# An antibody Fv against a bacterial DUF488 family protein

The site on this bacterial DUF488 family protein is crowded with arginines and lysines, with a few hydrophobic side chains among them. A binder must accommodate their positive charges while displacing the water around them.

Target sequence: MIEVRRIYDGLNKDNFNVFVDRLYPRGVKKENFNNVLWAKDLTPSSELRKAYHNKEISFKEFSDSYFKELNGNRDLSFLKGKDIVLLTAVKDIDKSHIPTLLKYLNENL

Starting Fv: VH: QVQLVQSGAEVKKPGASVKVSCKAFGYDFTDSYMHWVRQAPGQGLEWVGWINPEDDDTNYAQKFQGRVTMTRDTSISTAYMELSRLRSDDTAVYYCARESEEKLSLGIWGQGTMVTVSS VL: DIQMTQSPSSVSASVGDRVTIACRASESISDELNWYQQRPGKAPQLLIYAASKLHSGVPSRFSGSGSGTDFTLTINSLQPEDFATYYCQQFYDDPLTFGGGTKLEIK

A model of the two together, with the target as the first chain:
Amino acid sequence: MIEVRRIYDGLNKDNFNVFVDRLYPRGVKKENFNNVLWAKDLTPSSELRKAYHNKEISFKEFSDSYFKELNGNRDLSFLKGKDIVLLTAVKDIDKSHIPTLLKYLNENL
Amino acid sequence: QVQLVQSGAEVKKPGASVKVSCKAFGYDFTDSYMHWVRQAPGQGLEWVGWINPEDDDTNYAQKFQGRVTMTRDTSISTAYMELSRLRSDDTAVYYCARESEEKLSLGIWGQGTMVTVSS
Amino acid sequence: DIQMTQSPSSVSASVGDRVTIACRASESISDELNWYQQRPGKAPQLLIYAASKLHSGVPSRFSGSGSGTDFTLTINSLQPEDFATYYCQQFYDDPLTFGGGTKLEIK
């Protein structure tokens, strides 16, 4: 079970909270972030993020390339068998990396 | 080498606007919050706000809300701070500073841009 | 907003002296307190983060301590280059706030 939530909407204490943005979520105090796993390794590469934000590639091209970055020799054992909350600070989730990451995790967990 | 290089000094009249630039070198511009901090002559440091260069999100000190706009151009690794409706007490050196995410601190500072507001 | 109070506002000292600068937060900021050094005409430079951790390249004569509301910067065996203004800053909550500064002058 994977739920997606903005980190500002609160944590789910009963679930495994995983933050999946590259930057620290400003406005979240360090003490409130201590029980959150910061999975920076699941985020898109800097090169790919630049290309997308500079409009050099479409969302589909971004999504396809990011999914390829996620594939390969990736250890997901720390997520297996858990009820997960994917946390993000991104305002527009549908135009972010989150849909692609969610698809990848649903297919591989 | 990581560094931040700011635009040159500006002299403005009250009521005008100023736009200061801050170009980043030696790191991935979108991997760090950029902060702006000002210092009036002979005074201490005052935080103006931050921008997230990845998604353009910002947060400003209440004192500047409605007068400051922070933007960036990721294609040239440059952050901007625009301050409008300038007053004489906006005379200050304006610094950009890169947030060190691992240290929760301002680890790299630009050289500062003097903005003088006088009639 | 979290107010940061530094003391003293200025201090005169000689090369080789030990100087202690205090910083007090108006509410608990855990260990999220940074110290910056600003030499005349220069941008601030990070000295200490997380109350006590030395930033890369900072001499070991600088040390920081404290947690919660009360913090201290100590400079052992002052050197000529240490005569500058020192600022504490909380990084616990927006708006980020600085202390008023402590000017360290040569006696």
């Amino acid at each position: 079970m994977i739920e997606v939530r903005r980190i500002y909407d609160g944590l789910n204490k009963d679930n495994f909270n995983v933050f999946v943005d590259r930057l620290y979520p400003r406005g979240v105090k360090k003490e409130n972030f201590n029980n959150v796993l910061w999975a920076k390794d699941l985020t898109p590469s800097s090169e790919l993020r630049k290309a997308y934000h500079n409009k050099e590639i479409s969302f589909k091209e971004f999504s396809d390339s990011y999914f390829k970055e996620l594939n390969g020799n990736r250890d997901l054992s720390f997520l297996k068998g858990k009820d997960i909350v994917l946390l993000t600070a991104v305002k527009d989730i549908d135009k972010s990396h989150i849909p692609t990451l969610l698809k990848y995790l649903n297919e591989n967990l | 080498q990581v560094q931040l290089v700011q635009s040159g000094a500006e002299v403005k009249k009250p009521g005008a606007s100023v736009k200061v630039s801050c170009k980043a070198f030696g790191y991935d511009f979108t991997d760090s919050y950029m902060h702006w901090v000002r210092q009036a002559p002979g005074q201490g440091l005052e935080w103006v706000g931050w921008i997230n260069p990845e998604d353009d999100d910002t947060n400003y000190a209440q004192k500047f809300q409605g007068r400051v706009t922070m933007t960036r151009d990721t294609s040239i690794s440059t952050a901007y701070m625009e301050l409008s409706r300038l007053r004489s007490d906006d005379t200050a050196v304006y610094y950009c500073a890169r947030e060190s995410e691992e240290k929760l601190s301002l680890g790299i500072w630009g050289q500062g841009t003097m903005v003088t507001v006088s009639s | 907003d979290i107010q940061m109070t530094q003391s003293p506002s200025s201090v005169s000292a000689s090369v080789g002296d030990r100087v202690t600068i205090a910083c007090r937060a108006s509410e608990s900021i855990s260990d999220e307190l940074n110290w910056y050094q600003q030499r005349p005409g220069k941008a601030p430079q990070l000295l200490i983060y997380a109350a006590s951790k030395l930033h890369s390249g900072v001499p070991s004569r600088f040390s920081g301590s404290g947690s919660g509301t009360d913090f201290t910067l100590t400079i052992n065996s002052l050197q000529p280059e240490d005569f500058a203004t020192y600022y504490c800053q909380q990084f616990y909550d927006d708006p980020l706030t600085f202390g008023g500064g402590t000017k360290l002058e040569i006696k």

All structures and outcomes here are computed predictions, untested in the laboratory. Residues are numbered sequentially along each chain. Each candidate is compared with its parent, the best design up to that point.

## The heavy-chain loops around target Leu23 and Tyr24

The first candidate has tryptophan in place of heavy-chain Ser32, a CDR-H1 residue that only grazes target Leu23. Predicted binding is far weaker. No reliable bound structure emerges, so contacts cannot explain the loss, though the indole may be too large for the space.

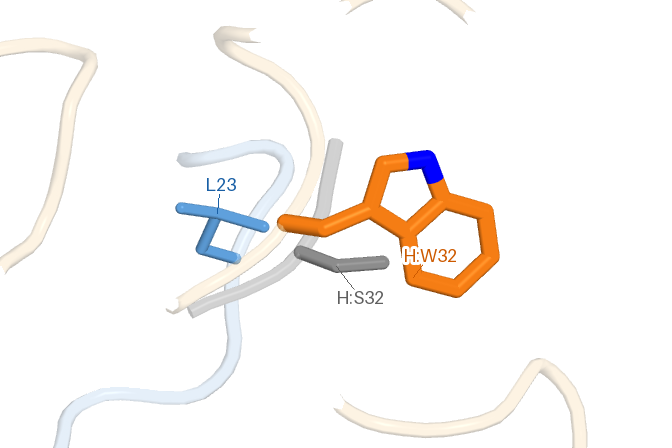
Tryptophan in place of heavy-chain Ser32 beside target Leu23, with the old side chain gray, the new one orange and the target blue. Here and below, any dashes link polar atoms that lie close in one sampled model; the text follows the consensus of the predictions, so the two can differ.

The next combines lysine in place of heavy-chain Ser32 with valine in place of heavy-chain Tyr33. Beside the serine's light contact, the tyrosine lies against target Leu23 and Arg26 and hydrogen-bonds to the backbone of Tyr24 and Arg26. The pair is predicted to be strongly deleterious. Again the Fv cannot be placed with confidence. Losing the tyrosine is a plausible cause, but the lysine may contribute.

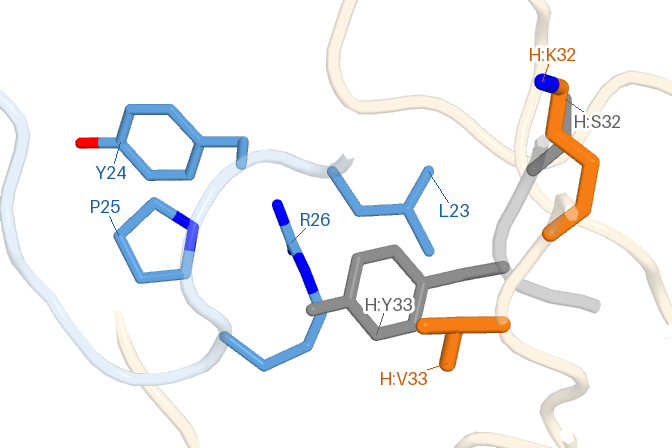
Lysine and valine in place of heavy-chain Ser32 and Tyr33, with target Leu23, Tyr24, Pro25 and Arg26.

In CDR-H3, lysine goes in place of heavy-chain Leu104, which rests on target Tyr24. The mutation is predicted to be neutral, and the starting design remains the parent. The lysine finds no lasting partner. Light-chain Glu32 gains a salt bridge to target Lys30 while light-chain Tyr92 loses its packing against target Glu31, so gains and losses may cancel.

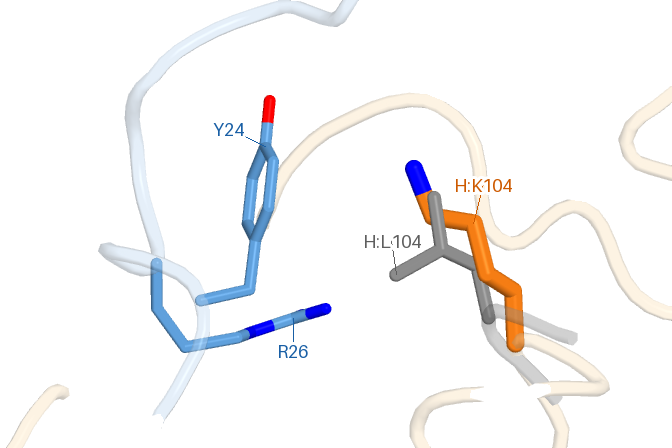
Lysine in place of heavy-chain Leu104, with target Tyr24 and Arg26.

## CDR-L1 and CDR-H3 around target Lys30

One candidate pairs glycine in place of heavy-chain Asp56, a CDR-H2 residue with no stable target contact, with glutamine in place of light-chain Asp31, which forms a salt bridge to target Lys30. Predicted binding is stronger, and this becomes the parent.

Neither new residue holds onto the target. Instead, heavy-chain Glu102 settles against target Trp38, and heavy-chain Leu104 against target Lys30. Heavy-chain Asp57 loses its salt bridge to target Lys91, and light-chain Phe91 and Asp94 lose their respective packing and salt bridge with target Arg26. Better seating of CDR-H3 may explain the gain, which cannot be assigned to either mutation alone.

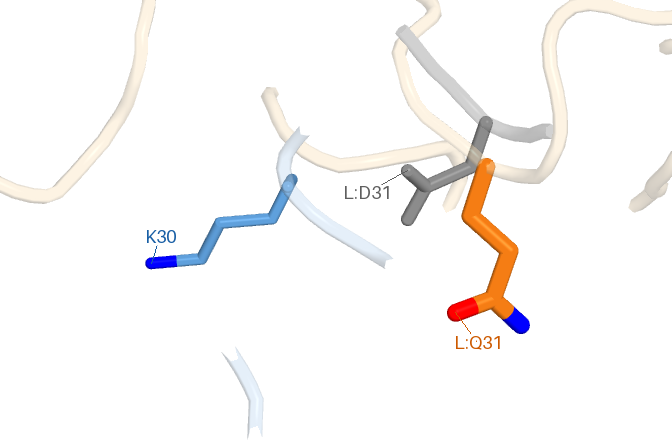
Glutamine in place of light-chain Asp31, with target Lys30.

Next come leucine in place of heavy-chain Asp28 in CDR-H1 and tryptophan in place of heavy-chain Leu104. The aspartate touches and hydrogen-bonds to target Ser46, and Leu104 contacts target Tyr24 and Lys30. Together they are predicted to destabilize the complex. Both new side chains keep those neighbors, but the hydrogen bond disappears and heavy-chain Glu102 leaves target Trp38. These losses may outweigh gains elsewhere, including the restored salt bridge from heavy-chain Asp57 to target Lys91.

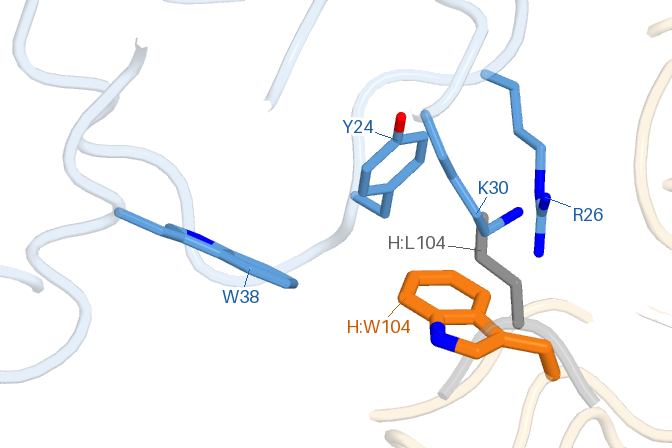
Tryptophan in place of heavy-chain Leu104, with target Tyr24, Arg26, Lys30 and Trp38.

Another candidate has proline in place of the same heavy-chain Leu104 and tyrosine in place of heavy-chain Ser105, which has no persistent target contact. The combination is predicted to be deleterious. Neither replacement engages the target, the Fv shifts, and heavy-chain Glu101 loses its salt bridge to target Lys40. Proline restricts the backbone and may reshape CDR-H3, although the bulky tyrosine could also disturb it.

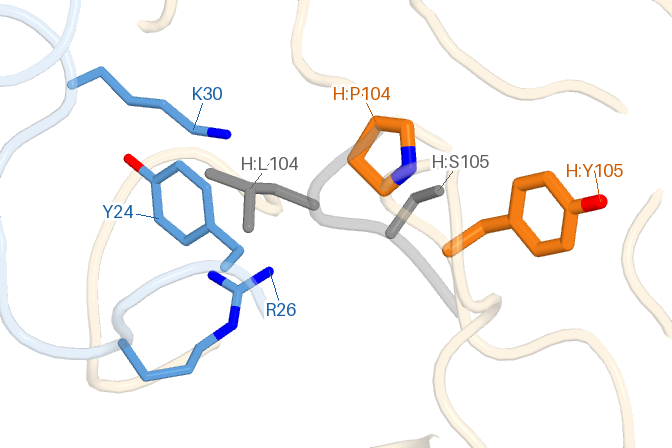
Proline and tyrosine in place of heavy-chain Leu104 and Ser105, with target Tyr24, Arg26 and Lys30.

## CDR-H1 and the target's arginines

Heavy-chain Asp31 forms salt bridges to target Arg22 and Arg49. Light-chain Tyr92, in CDR-L3, lies against target Lys29 and Glu31 and hydrogen-bonds to the latter. With tyrosine in place of this Asp31 and phenylalanine in place of Tyr92, predicted binding is much weaker. The new tyrosine contacts target Arg22, Ser46 and Arg49 and hydrogen-bonds to the Ser46 backbone, but both salt bridges are gone. The phenylalanine keeps only target Lys29. The added packing probably cannot repay the polar interactions lost across the two sites.

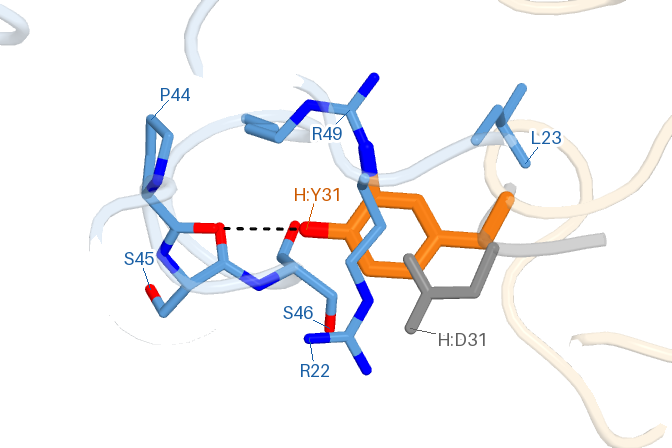
Tyrosine in place of heavy-chain Asp31, with target residues including Arg22, Ser46 and Arg49.

The following candidate puts leucine in place of that salt-bridging heavy-chain Asp31 and arginine in place of heavy-chain Asn52, a CDR-H2 residue that brushes target Leu23. Predicted binding is about unchanged, and the parent stays. The Fv shifts, with the leucine against target Ser46 and Arg49. The arginine contacts target Leu23 and Ala89 and hydrogen-bonds to Tyr8 and the Ala89 backbone. These additions may offset both the lost salt bridges and its closeness to the like charge of target Arg6.

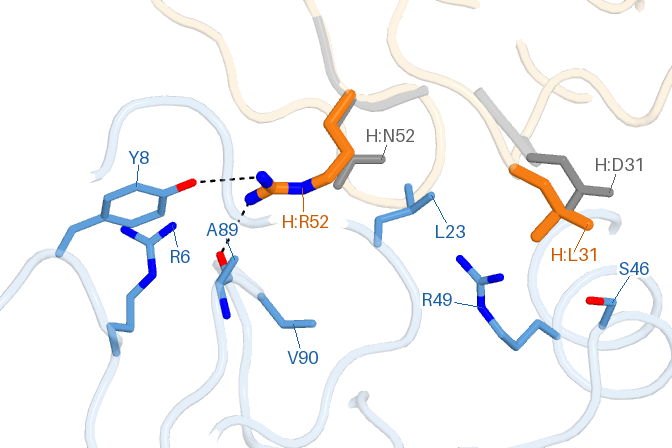
Leucine and arginine in place of heavy-chain Asp31 and Asn52, with the old binder overlaid on the new pose near target Arg6, Tyr8, Leu23, Ser46, Arg49 and Ala89.

Glutamine in place of heavy-chain Tyr33 alters the residue that covers target Leu23 and Arg26 and hydrogen-bonds to the Tyr24 backbone. This is predicted to destabilize the complex greatly. Glutamine retains only the Arg26 contact, and a regained salt bridge from light-chain Asp94 to that arginine does not compensate. The site seems to need the broad ring and the reach of its hydroxyl.

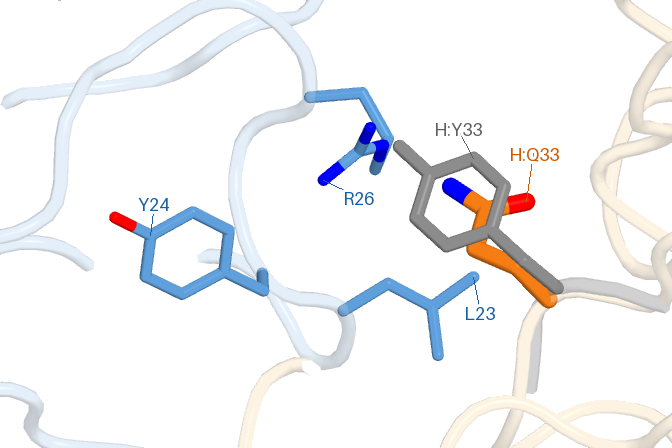
Glutamine in place of heavy-chain Tyr33, with target Leu23, Tyr24 and Arg26.

Nearby, isoleucine goes in place of heavy-chain Thr30, which only skims target Leu23 and Arg49. The mutation is predicted to be beneficial and is carried forward in the new parent. Isoleucine lies along target Ser46, Arg49 and Lys50, and heavy-chain Glu54 gains packing against Arg49, although heavy-chain Asp28 loses its hydrogen bond to Ser46. Arginine and lysine have long hydrocarbon stems, which likely give a nonpolar side chain a surface to cover on this charged helix.

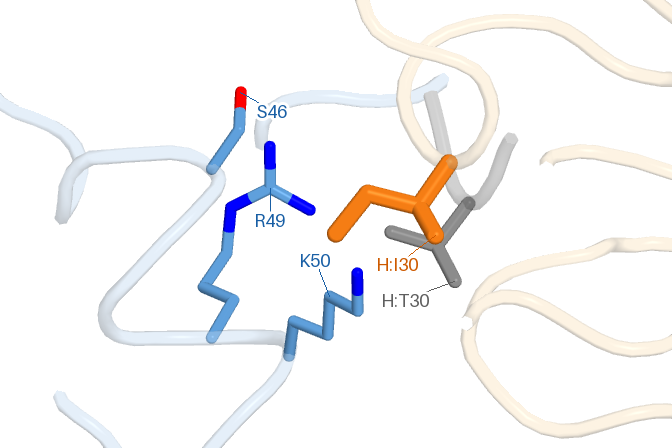
Isoleucine in place of heavy-chain Thr30, with target Ser46, Arg49 and Lys50.

On this parent, glutamine in place of heavy-chain Tyr33 is combined with glutamine in place of heavy-chain Glu102. The tyrosine has the same contacts as before, and the glutamate now forms a salt bridge to target Lys40. Predicted binding is far weaker. Heavy-chain Gln33 reaches target Leu23 and Arg26 but lacks the backbone hydrogen bond, while Gln102 rests on target Trp38 without the salt bridge. Given its earlier effect alone, the Tyr33 mutation could account for much of the loss.

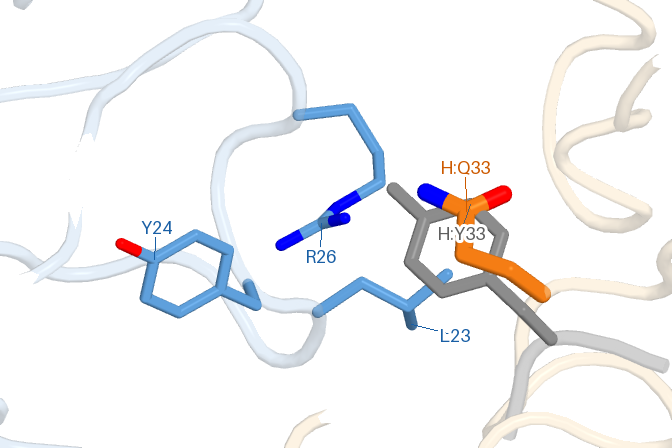
Glutamine in place of heavy-chain Tyr33, shown against target Leu23, Tyr24 and Arg26.

Threonine then returns in place of heavy-chain Ile30, alongside proline in place of heavy-chain Glu101. The isoleucine covers target Ser46, Arg49 and Lys50, and the glutamate pairs with target Lys40. The result is predicted to be strongly deleterious. Threonine hydrogen-bonds to target Arg49 and heavy-chain Asp28 regains its bond to target Ser46, but proline scarcely reaches Lys40. The lost helix packing and the lost salt bridge may both contribute.

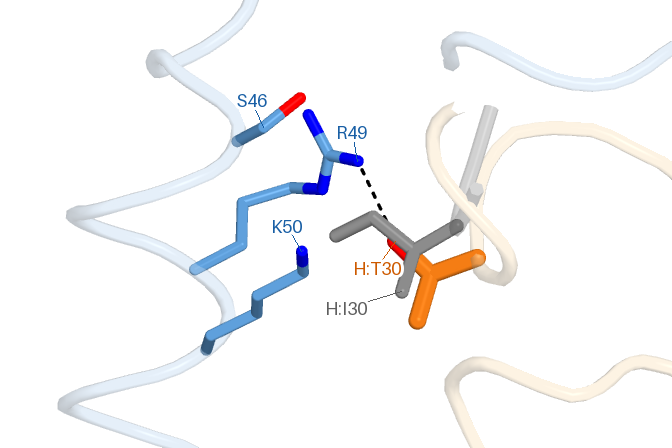
Threonine in place of heavy-chain Ile30, with target Ser46, Arg49 and Lys50.

## CDR-L3 at target Lys29

Light-chain Asp93 lies against target Lys29 and forms a salt bridge with it. Tyrosine in place of Asp93 is predicted to destabilize the complex. The ring makes only glancing contact with the lysine, and a new hydrogen bond to it from light-chain Tyr92 appears to be a poor substitute for the charge pair.

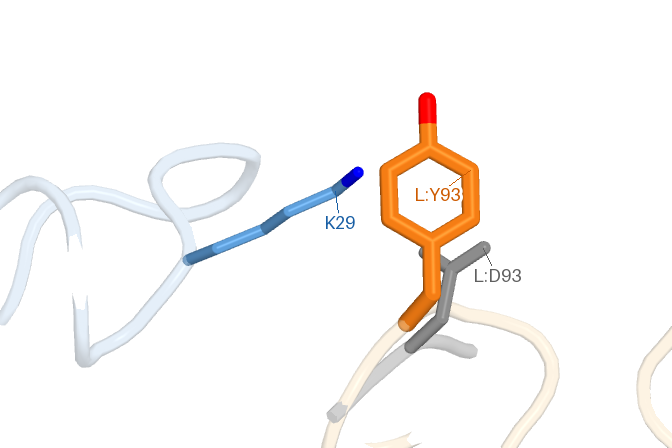
Tyrosine in place of light-chain Asp93, with target Lys29.

## The heavy chain along target Arg22 to Tyr24

Threonine in place of heavy-chain Ser32 adds a methyl group to a residue at the edge of target Leu23. It is predicted to be neutral and is not retained. The contact stays marginal. Together with the tryptophan and lysine candidates, this suggests a position suited to small side chains.

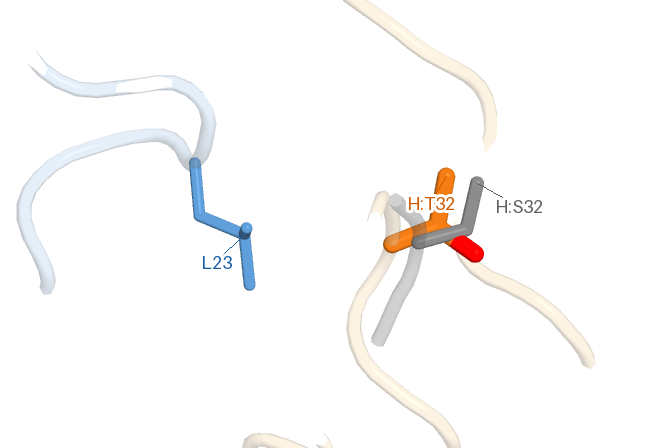
Threonine in place of heavy-chain Ser32, with target Leu23.

Glycine in place of heavy-chain Leu104 removes the side chain lying on target Tyr24 and Lys30. Predicted binding is weaker. Only a faint contact with Lys30 remains, so lost packing or a looser loop may be responsible. Lysine also gives up packing here yet is predicted to be neutral, perhaps because it restrains the backbone more than glycine does, or because its parent has no Leu104 contact with Lys30 to lose.

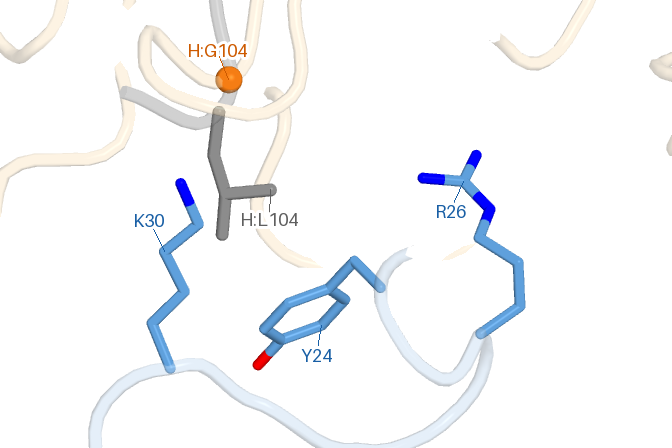
Glycine in place of heavy-chain Leu104, with target Tyr24, Arg26 and Lys30.

Leucine in place of heavy-chain Asp31 now comes alone, replacing a residue that pairs with target Arg22 and Arg49 and hydrogen-bonds to Ser46. The mutation is predicted to be deleterious. Leucine keeps only the packing against Arg22. Heavy-chain Asp28 gains a hydrogen bond to target Ser46 and a salt bridge to target Lys50, apparently too little to replace an acid between two arginines. This hints that heavy-chain Arg52 compensates in the earlier pairing, though the parents differ.

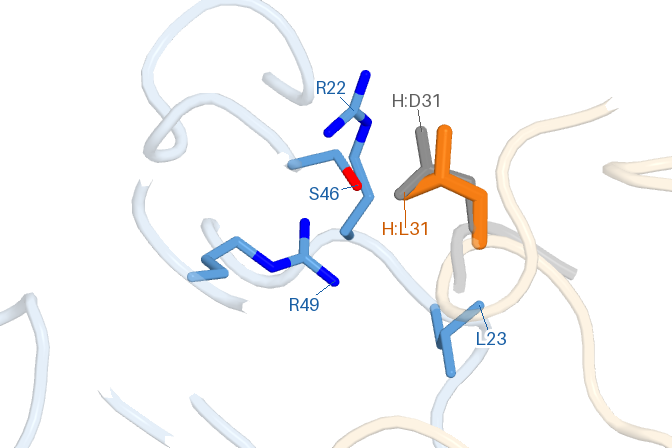
Leucine in place of heavy-chain Asp31, with target Arg22, Leu23, Ser46 and Arg49.

## The whole interface

The best design has isoleucine in place of heavy-chain Thr30, glycine in place of heavy-chain Asp56 and glutamine in place of light-chain Asp31. Its predicted binding is far stronger than that of the starting Fv, and its interface is modelled with confidence.

Final Fv: VH: QVQLVQSGAEVKKPGASVKVSCKAFGYDFIDSYMHWVRQAPGQGLEWVGWINPEDGDTNYAQKFQGRVTMTRDTSISTAYMELSRLRSDDTAVYYCARESEEKLSLGIWGQGTMVTVSS VL: DIQMTQSPSSVSASVGDRVTIACRASESISQELNWYQQRPGKAPQLLIYAASKLHSGVPSRFSGSGSGTDFTLTINSLQPEDFATYYCQQFYDDPLTFGGGTKLEIK

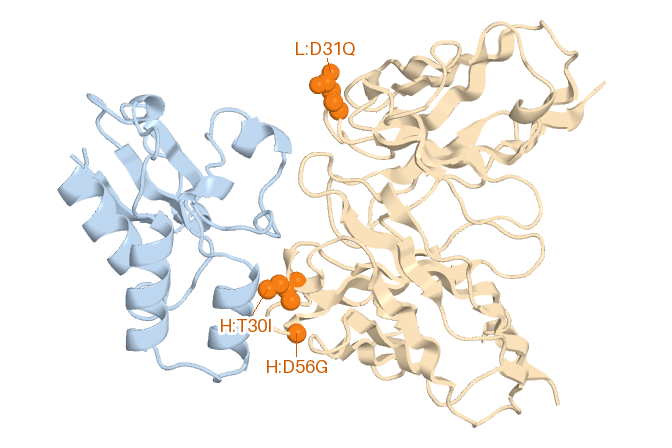
The final complex, with the target pale blue, the binder pale orange and side chains that differ from the start as orange spheres.

The predictions favor acids placed directly against the target's basic residues: heavy-chain Asp31 at Arg22 and Arg49, and light-chain Asp93 at Lys29. Heavy-chain Glu101 and Glu102 probably serve likewise at target Lys40, though neither is mutated alone. Some acids are dispensable, since heavy-chain Asp56 and light-chain Asp31 can be replaced together with a predicted gain.

Among these charges, the predictions favor heavy-chain side chains that fit closely: tyrosine at 33 for its ring and its hydrogen bond to the target backbone, isoleucine at 30 along the target helix, serine or threonine at 32, and leucine at 104. They argue against bulk at heavy-chain position 32, losing the tyrosine at 33, glycine and possibly proline at 104, and trading the salt bridges to target Arg22, Arg49 or Lys29 for uncharged bulk.